# Side-chain swaps in a minibinder against a Natrialbaceae transcriptional regulator

The starting design was an 86-residue helical minibinder that lay against its target, a transcriptional regulator from Natrialbaceae, mainly through helix 1. All structures and binding effects described here are model predictions, and experiments might show otherwise.

Target sequence: MSRERIEREVLKALAAQAPLHVMDLSNIITEHPVSVDLACARLHKQNQTFPVGRGVYDVTDRGWRRLEALDDGQQESSRLEG

Starting design: SEEEKEELKREIKRFAELAADKARLERGEDDEEVNRIAEALAKVDSMSDEETYEVFKEAFEIVKDVLSPKDRKRLEEAIEKFKELI

Structure prediction before any mutation:
Amino acid sequence: MSRERIEREVLKALAAQAPLHVMDLSNIITEHPVSVDLACARLHKQNQTFPVGRGVYDVTDRGWRRLEALDDGQQESSRLEG
Amino acid sequence: SEEEKEELKREIKRFAELAADKARLERGEDDEEVNRIAEALAKVDSMSDEETYEVFKEAFEIVKDVLSPKDRKRLEEAIEKFKELI
Repeated sequence: MSRERIEREVLKALAAQAPLHVMDLSNIITEHPVSVDLACARLHKQNQTFPVGRGVYDVTDRGWRRLEALDDGQQESSRLEG
Repeated sequence: SEEEKEELKREIKRFAELAADKARLERGEDDEEVNRIAEALAKVDSMSDEETYEVFKEAFEIVKDVLSPKDRKRLEEAIEKFKELI
């Protein structure tokens, strides 16, 4: 699974159930715990997640916007010109 | 190989640290056994390979009950492979 796909799955899981520990995220998205940990670290550097405890994450406002943009990317503003 | 051993050591260290963090969430932040192995794990980079292996084995025994069956197998197999490379 690509790094971007893991990051998207992490954001989706956190949006639904945050805060979550990396080990719980790993079980939810069915990826190796170390791979999920790396994804959480990358998202944190991008200010899309933030830690609320050791190995426990939640989603920032920016992370929410990334997830919404991915969901709306195909239909973004198709009829909202003005 | 030496590079394979180093990569595996890093993987096991991080995996065991994550498991210890979860064990603290389930058993309490004051759990003496979990806190002791978490401190030992943080120091494996300054240990011999033999000492590192012993820390990994003990960490597994302390945290295995908080791991899913799949993660328990993953960690156990990684530790066994590390033993073969040292």

At the center of the interface, binder Phe15 and Leu18 covered a largely nonpolar target patch comprising Val22, Met23, Pro33 and Val34. Salt bridges surrounded it, linking binder Arg14 to target Asp37, binder Lys22 to target Asp24, and binder Asp21 and Glu29 to target Arg54. From helix 4, binder Asp71 and Arg74 reached the target around Pro33 and His32.

Each variant was built on, and compared with, the best design up to that point, termed the current lead.

## 1. E11M and A78G

The variant combining E11M and A78G outperformed the starting design in silico and became the current lead. In helix 1, Glu11 had rested against target His32, whereas Met11 met target Val34, a plausible partner for a nonpolar side chain. Position 78, in helix 4, had no persistent target contact before or after. Neither swap was tested alone, so the gain could not be assigned.

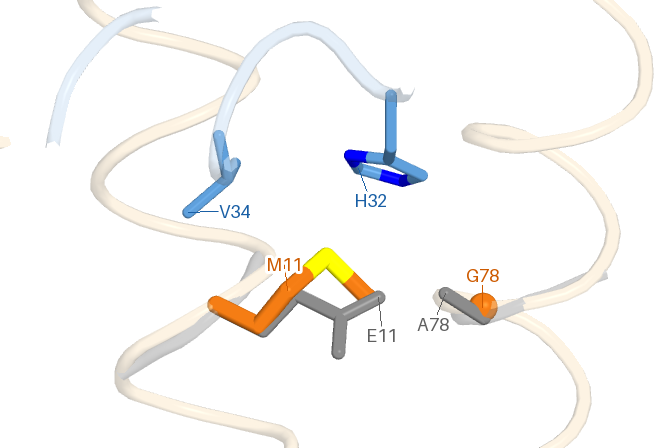
E11M and A78G with target His32 and Val34, showing old side chains in gray, new ones in orange and target residues in blue. Only one of the repeated predictions is pictured each time, with dashes for its possible hydrogen bonds; the text goes by what most predictions agree on, which may be fewer bonds.

## 2. K22D

Predicted affinity decreased sharply with K22D. Lys22, in helix 1, had lain against target His21 and Met23 while pairing with Asp24. The variant could not be placed reliably on the target, perhaps because a short acidic side chain would both lose that packing and repel Asp24.

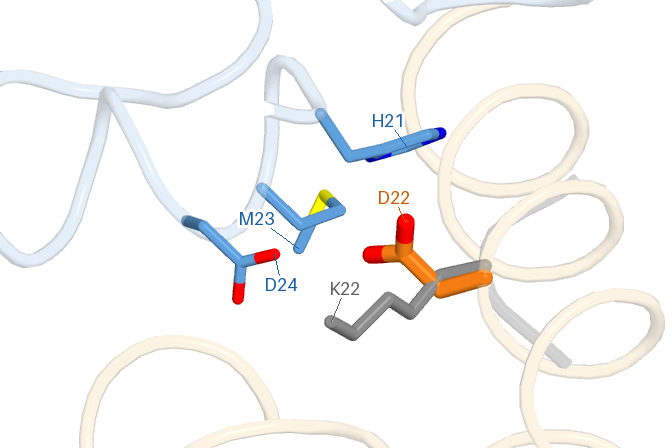
K22D, overlaid on the earlier design's pose, with target His21, Met23 and Asp24.

## 3. R14D and D21E

Together, R14D and D21E underperformed the current lead by a wide margin in silico. Asp14 only grazed target Val34 and lost the salt bridge that Arg14 had made with target Asp37. Glu21 still touched target His21 and Arg54 but no longer formed a salt bridge, despite keeping its charge. Binder Arg24 also lost its packing against Arg54. Either helix 1 swap could have been responsible.

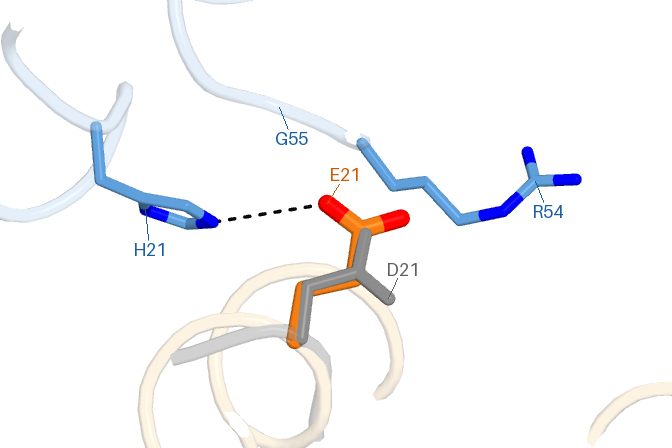
D21E with target His21, Arg54 and Gly55.

## 4. A19L

A19L brought a large decrease in predicted affinity. Ala19, in helix 1, had scarcely reached target Met23, whereas Leu19 packed against it. Binder Arg14 gained contact with target Leu38, and binder Asp71 lost target Pro33. The contacts did not clearly explain the loss, although added bulk may have shifted the binder.

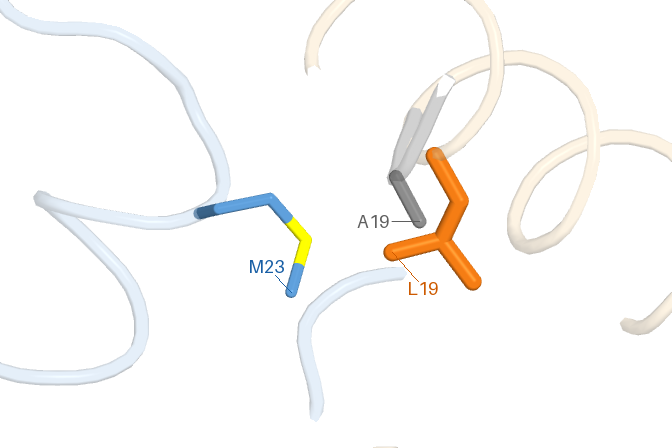
A19L with target Met23.

## 5. K22H

With K22H, predicted affinity was essentially unchanged, and the current lead stood. His22 kept the contacts with target His21 and Met23, and replaced the salt bridge to target Asp24 with packing and a hydrogen bond. A full positive charge therefore appeared dispensable here.

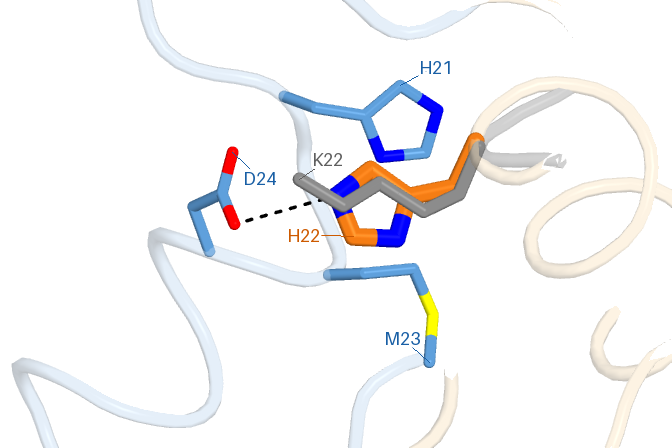
K22H with target His21, Met23 and Asp24.

## 6. K22Y

The K22Y variant outperformed the current lead in silico and replaced it. Tyr22 lay against target His21, Met23 and Asp24, and hydrogen-bonded to Asp24 in place of the lysine's salt bridge. Elsewhere, binder Arg14 gained packing against target Asp37, while binder Leu18 lost target Pro33. Histidine had reached the same partners without benefit, so tyrosine's larger ring and longer reach may have given a better fit.

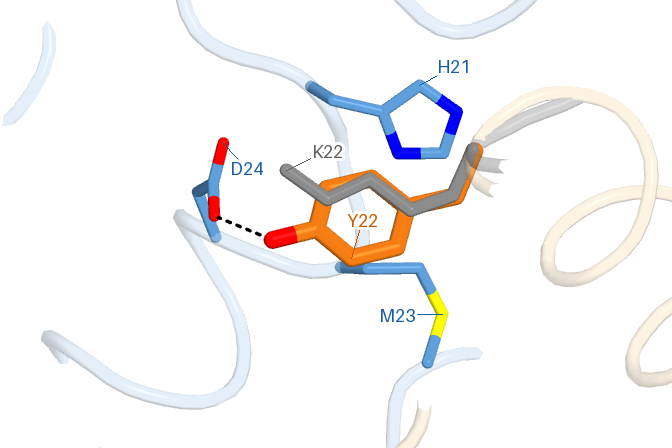
K22Y with target His21, Met23 and Asp24.

## 7. Y22R

Predicted affinity decreased steeply on making Y22R. Arg22 restored a salt bridge with target Asp24 and still touched His21, but left Met23. Lysine, histidine and tyrosine had all contacted Met23, suggesting that covering it mattered more than pairing charges.

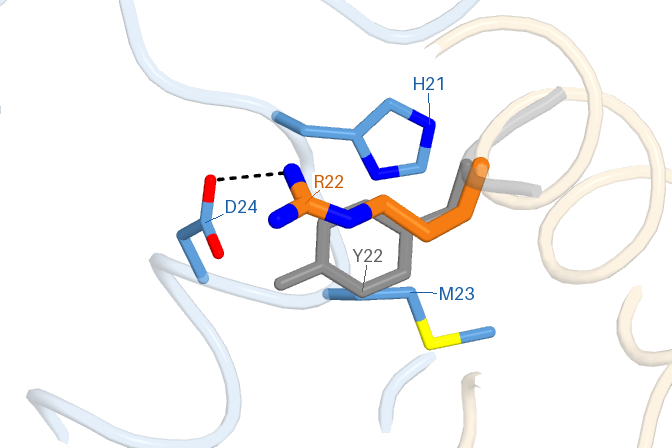
Y22R with target His21, Met23 and Asp24.

## 8. M11F

M11F performed on a par with the current lead in silico and was not retained. Phe11 kept the methionine's contact with target Val34 and added His32, while binder Arg14 lost its packing against target Asp37. The position seemed to accept either nonpolar side chain.

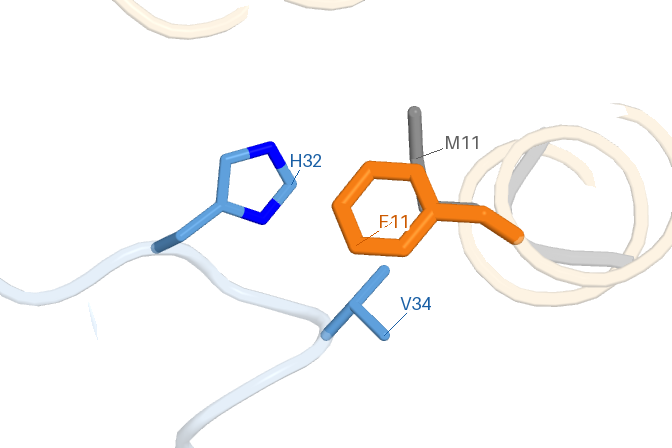
M11F with target His32 and Val34.

## 9. L25F

The L25F variant underperformed in silico. Leu25, in helix 1, had rested on target His21, whereas Phe25 met Val56 in a target strand instead. Binder Arg14 again lost its packing against target Asp37. The new nonpolar contact apparently did not compensate for what was given up.

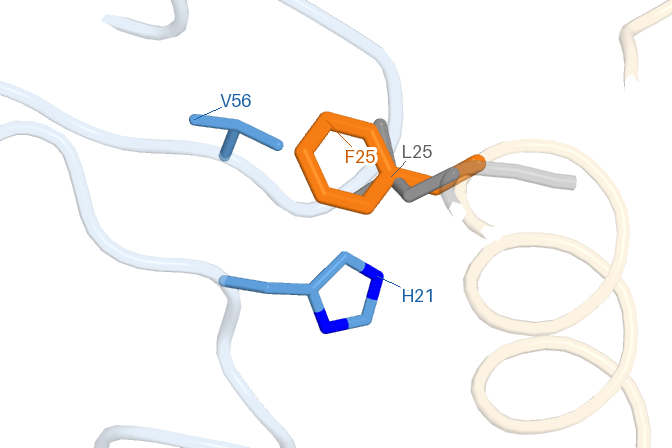
L25F with target His21 and Val56.

## 10. F15L

F15L left predicted affinity about the same, so Phe15 stayed. The ring had covered target His32, Pro33 and Val34, while the smaller Leu15 touched Met23 and Pro33. Its neighbors in helix 1 seemed to compensate, with Met11 reaching target His32, Arg14 reaching Val34 and Leu18 reaching Pro33.

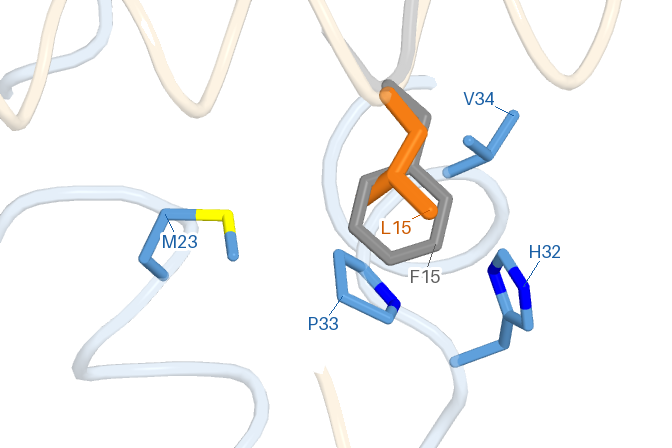
F15L with target Met23, His32, Pro33 and Val34.

## 11. D21T

A large decrease in predicted affinity followed D21T. Binder Asp21 had packed against target Arg54 and formed a salt bridge with it, which neutral threonine cannot do. The variant's position on the target was uncertain, but the result, like that of the Glu21-containing variant, was consistent with this ion pair being important.

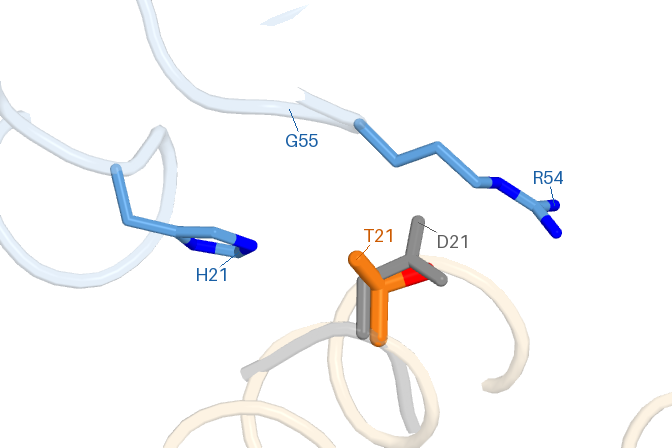
D21T with target His21, Arg54 and Gly55.

## 12. M11I and F15P

The variant carrying M11I and F15P greatly underperformed in silico. Met11 and Phe15 had together covered target His32, Pro33 and Val34, and no dependable binding mode emerged without them. Proline lacks a backbone amide hydrogen and could have distorted helix 1, although a contribution from Ile11 could not be excluded.

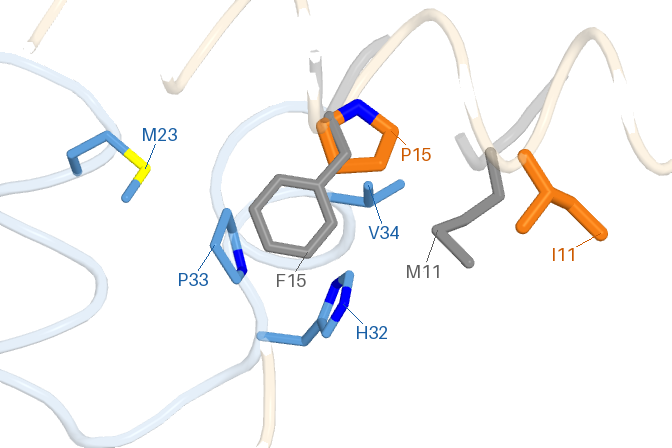
M11I and F15P with target Met23, His32, Pro33 and Val34.

## 13. L18F

With L18F, predicted affinity decreased greatly. Leu18 had sat in the middle of the helix 1 interface, against target Val22 and Asp37. The variant yielded no trustworthy arrangement, possibly because the rigid, larger ring fitted this space poorly.

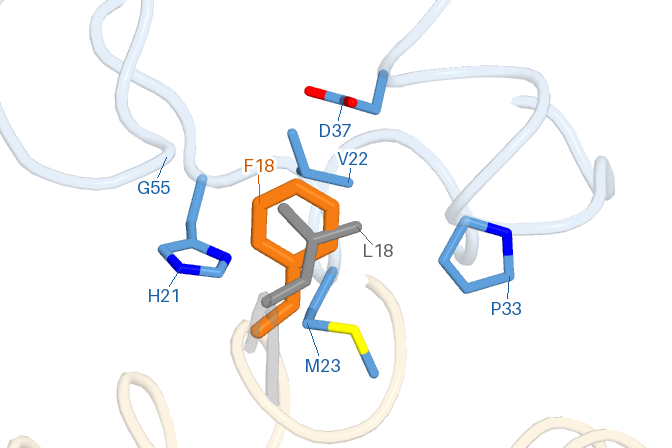
L18F with target His21, Val22, Met23, Pro33, Asp37 and Gly55.

## 14. L18N and R74Q

Combining L18N and R74Q produced a variant that underperformed severely in silico. Asn18 still touched target Val22 and Asp37 and added a hydrogen bond to Asp37, but placed a polar amide beside a nonpolar surface. In helix 4, Arg74 had packed against target His32, whereas Gln74 merely brushed His32 and Pro33. Binder Arg14 gained target Leu38, and binder Asp71 lost target Pro33. The effects of the two swaps could not be separated.

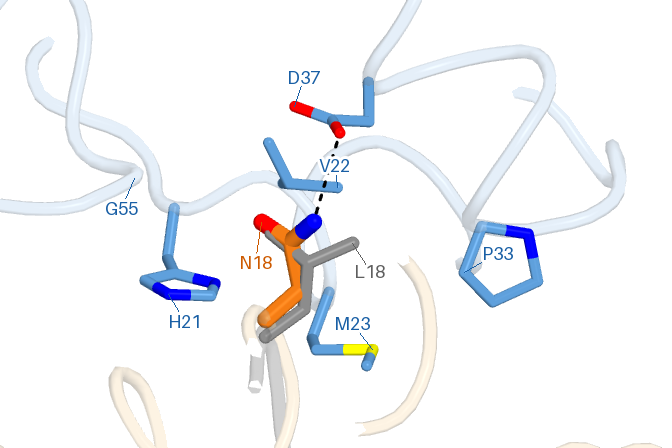
L18N with target His21, Val22, Met23, Pro33, Asp37 and Gly55.

## 15. D71N

Predicted affinity increased with D71N, and this variant became the current lead. Asp71, in helix 4, had lain against target Met23 and Pro33. Asn71 kept Pro33 and hydrogen-bonded to target Ser26 and Asn27, and binder Ser68 also formed a hydrogen bond with Asn27. The neutral amide, which can both donate and accept hydrogen bonds, probably suited this uncharged patch better than a carboxylate. Elsewhere, binder Met11 gained target His32, while binder Arg14 and Arg24 lost their packing against target Asp37 and Arg54, respectively.

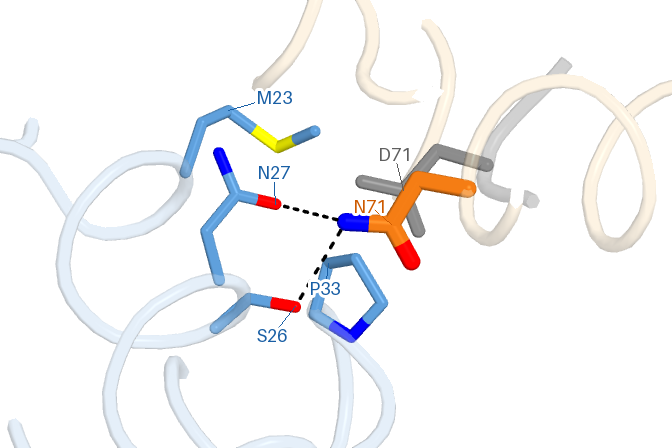
D71N with target Met23, Ser26, Asn27 and Pro33.

## 16. E29D

E29D made no appreciable difference to predicted affinity and was not carried forward. The shorter Asp29 kept the salt bridge to target Arg54, perhaps because its loop could adjust. Binder Arg74 gained a hydrogen bond to the backbone of target Glu31, without evident benefit.

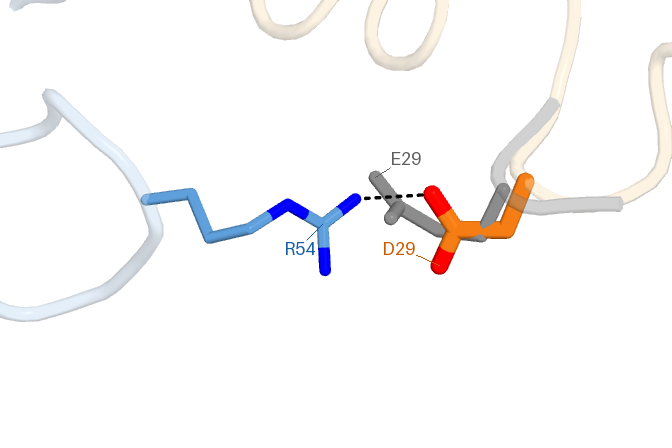
E29D with target Arg54.

## 17. L18F and R24Q

Paired in one variant, L18F and R24Q markedly underperformed in silico. Phe18 added target His21 and Met23 to the leucine's contacts with Val22 and Asp37, while binder Phe15 lost target Val34. Gln24, in helix 1, replaced the like-charge approach of Arg24 to target Arg54 with a hydrogen bond, and binder Arg74 bonded to the target Glu31 backbone. Phe18 was the likelier liability, given its earlier result alone, but R24Q was never tested separately.

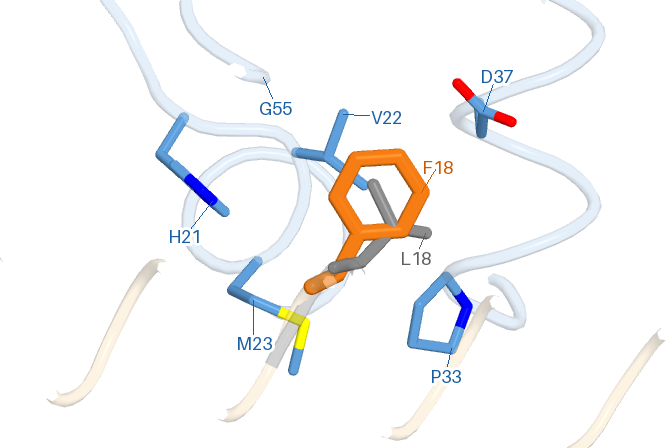
L18F with target His21, Val22, Met23, Pro33, Asp37 and Gly55.

## Final design

The best design overall was variant 15, which carried E11M, K22Y, D71N and A78G. It far outperformed the starting design in silico, and its interface was predicted with confidence.

Final design: SEEEKEELKRMIKRFAELAADYARLERGEDDEEVNRIAEALAKVDSMSDEETYEVFKEAFEIVKDVLSPKNRKRLEEGIEKFKELI

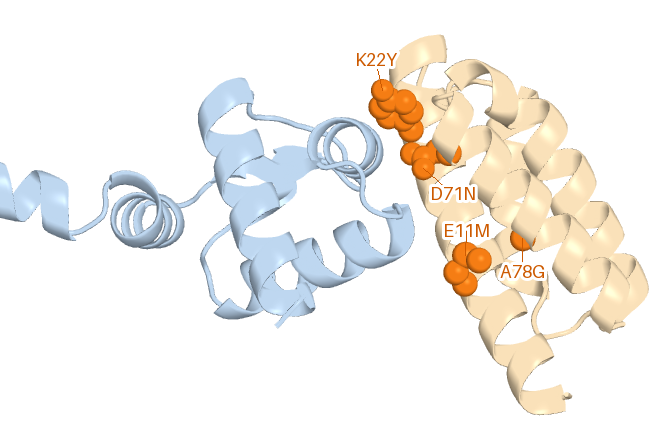
The final complex, with the target in pale blue, the binder in pale orange and side chains that differ from the start as orange spheres.

## What the predictions favored

The predictions favored a nonpolar face on binder helix 1. Methionine or phenylalanine at position 11 and phenylalanine or leucine at 15 covered the target around Pro33 and Val34. Leucine was preferred at 18, against target Val22, and at 25, against target His21. Position 22 did best with tyrosine, which covered target Met23 while hydrogen-bonding to Asp24.

Around this core, the predictions favored binder Asp21 and either acidic residue at 29, facing target Arg54, and a neutral amide at 71, facing target Ser26 and Asn27. Binder Arg14, paired with target Asp37, and binder Arg74, against target His32, also appeared worth keeping, though each was changed only alongside another swap.

Choices to avoid were phenylalanine at 18 or 25, leucine at 19, threonine at 21, aspartate or arginine at 22 and, less certainly, proline at 15 or asparagine at 18. Additional contacts alone did not guarantee higher predicted affinity.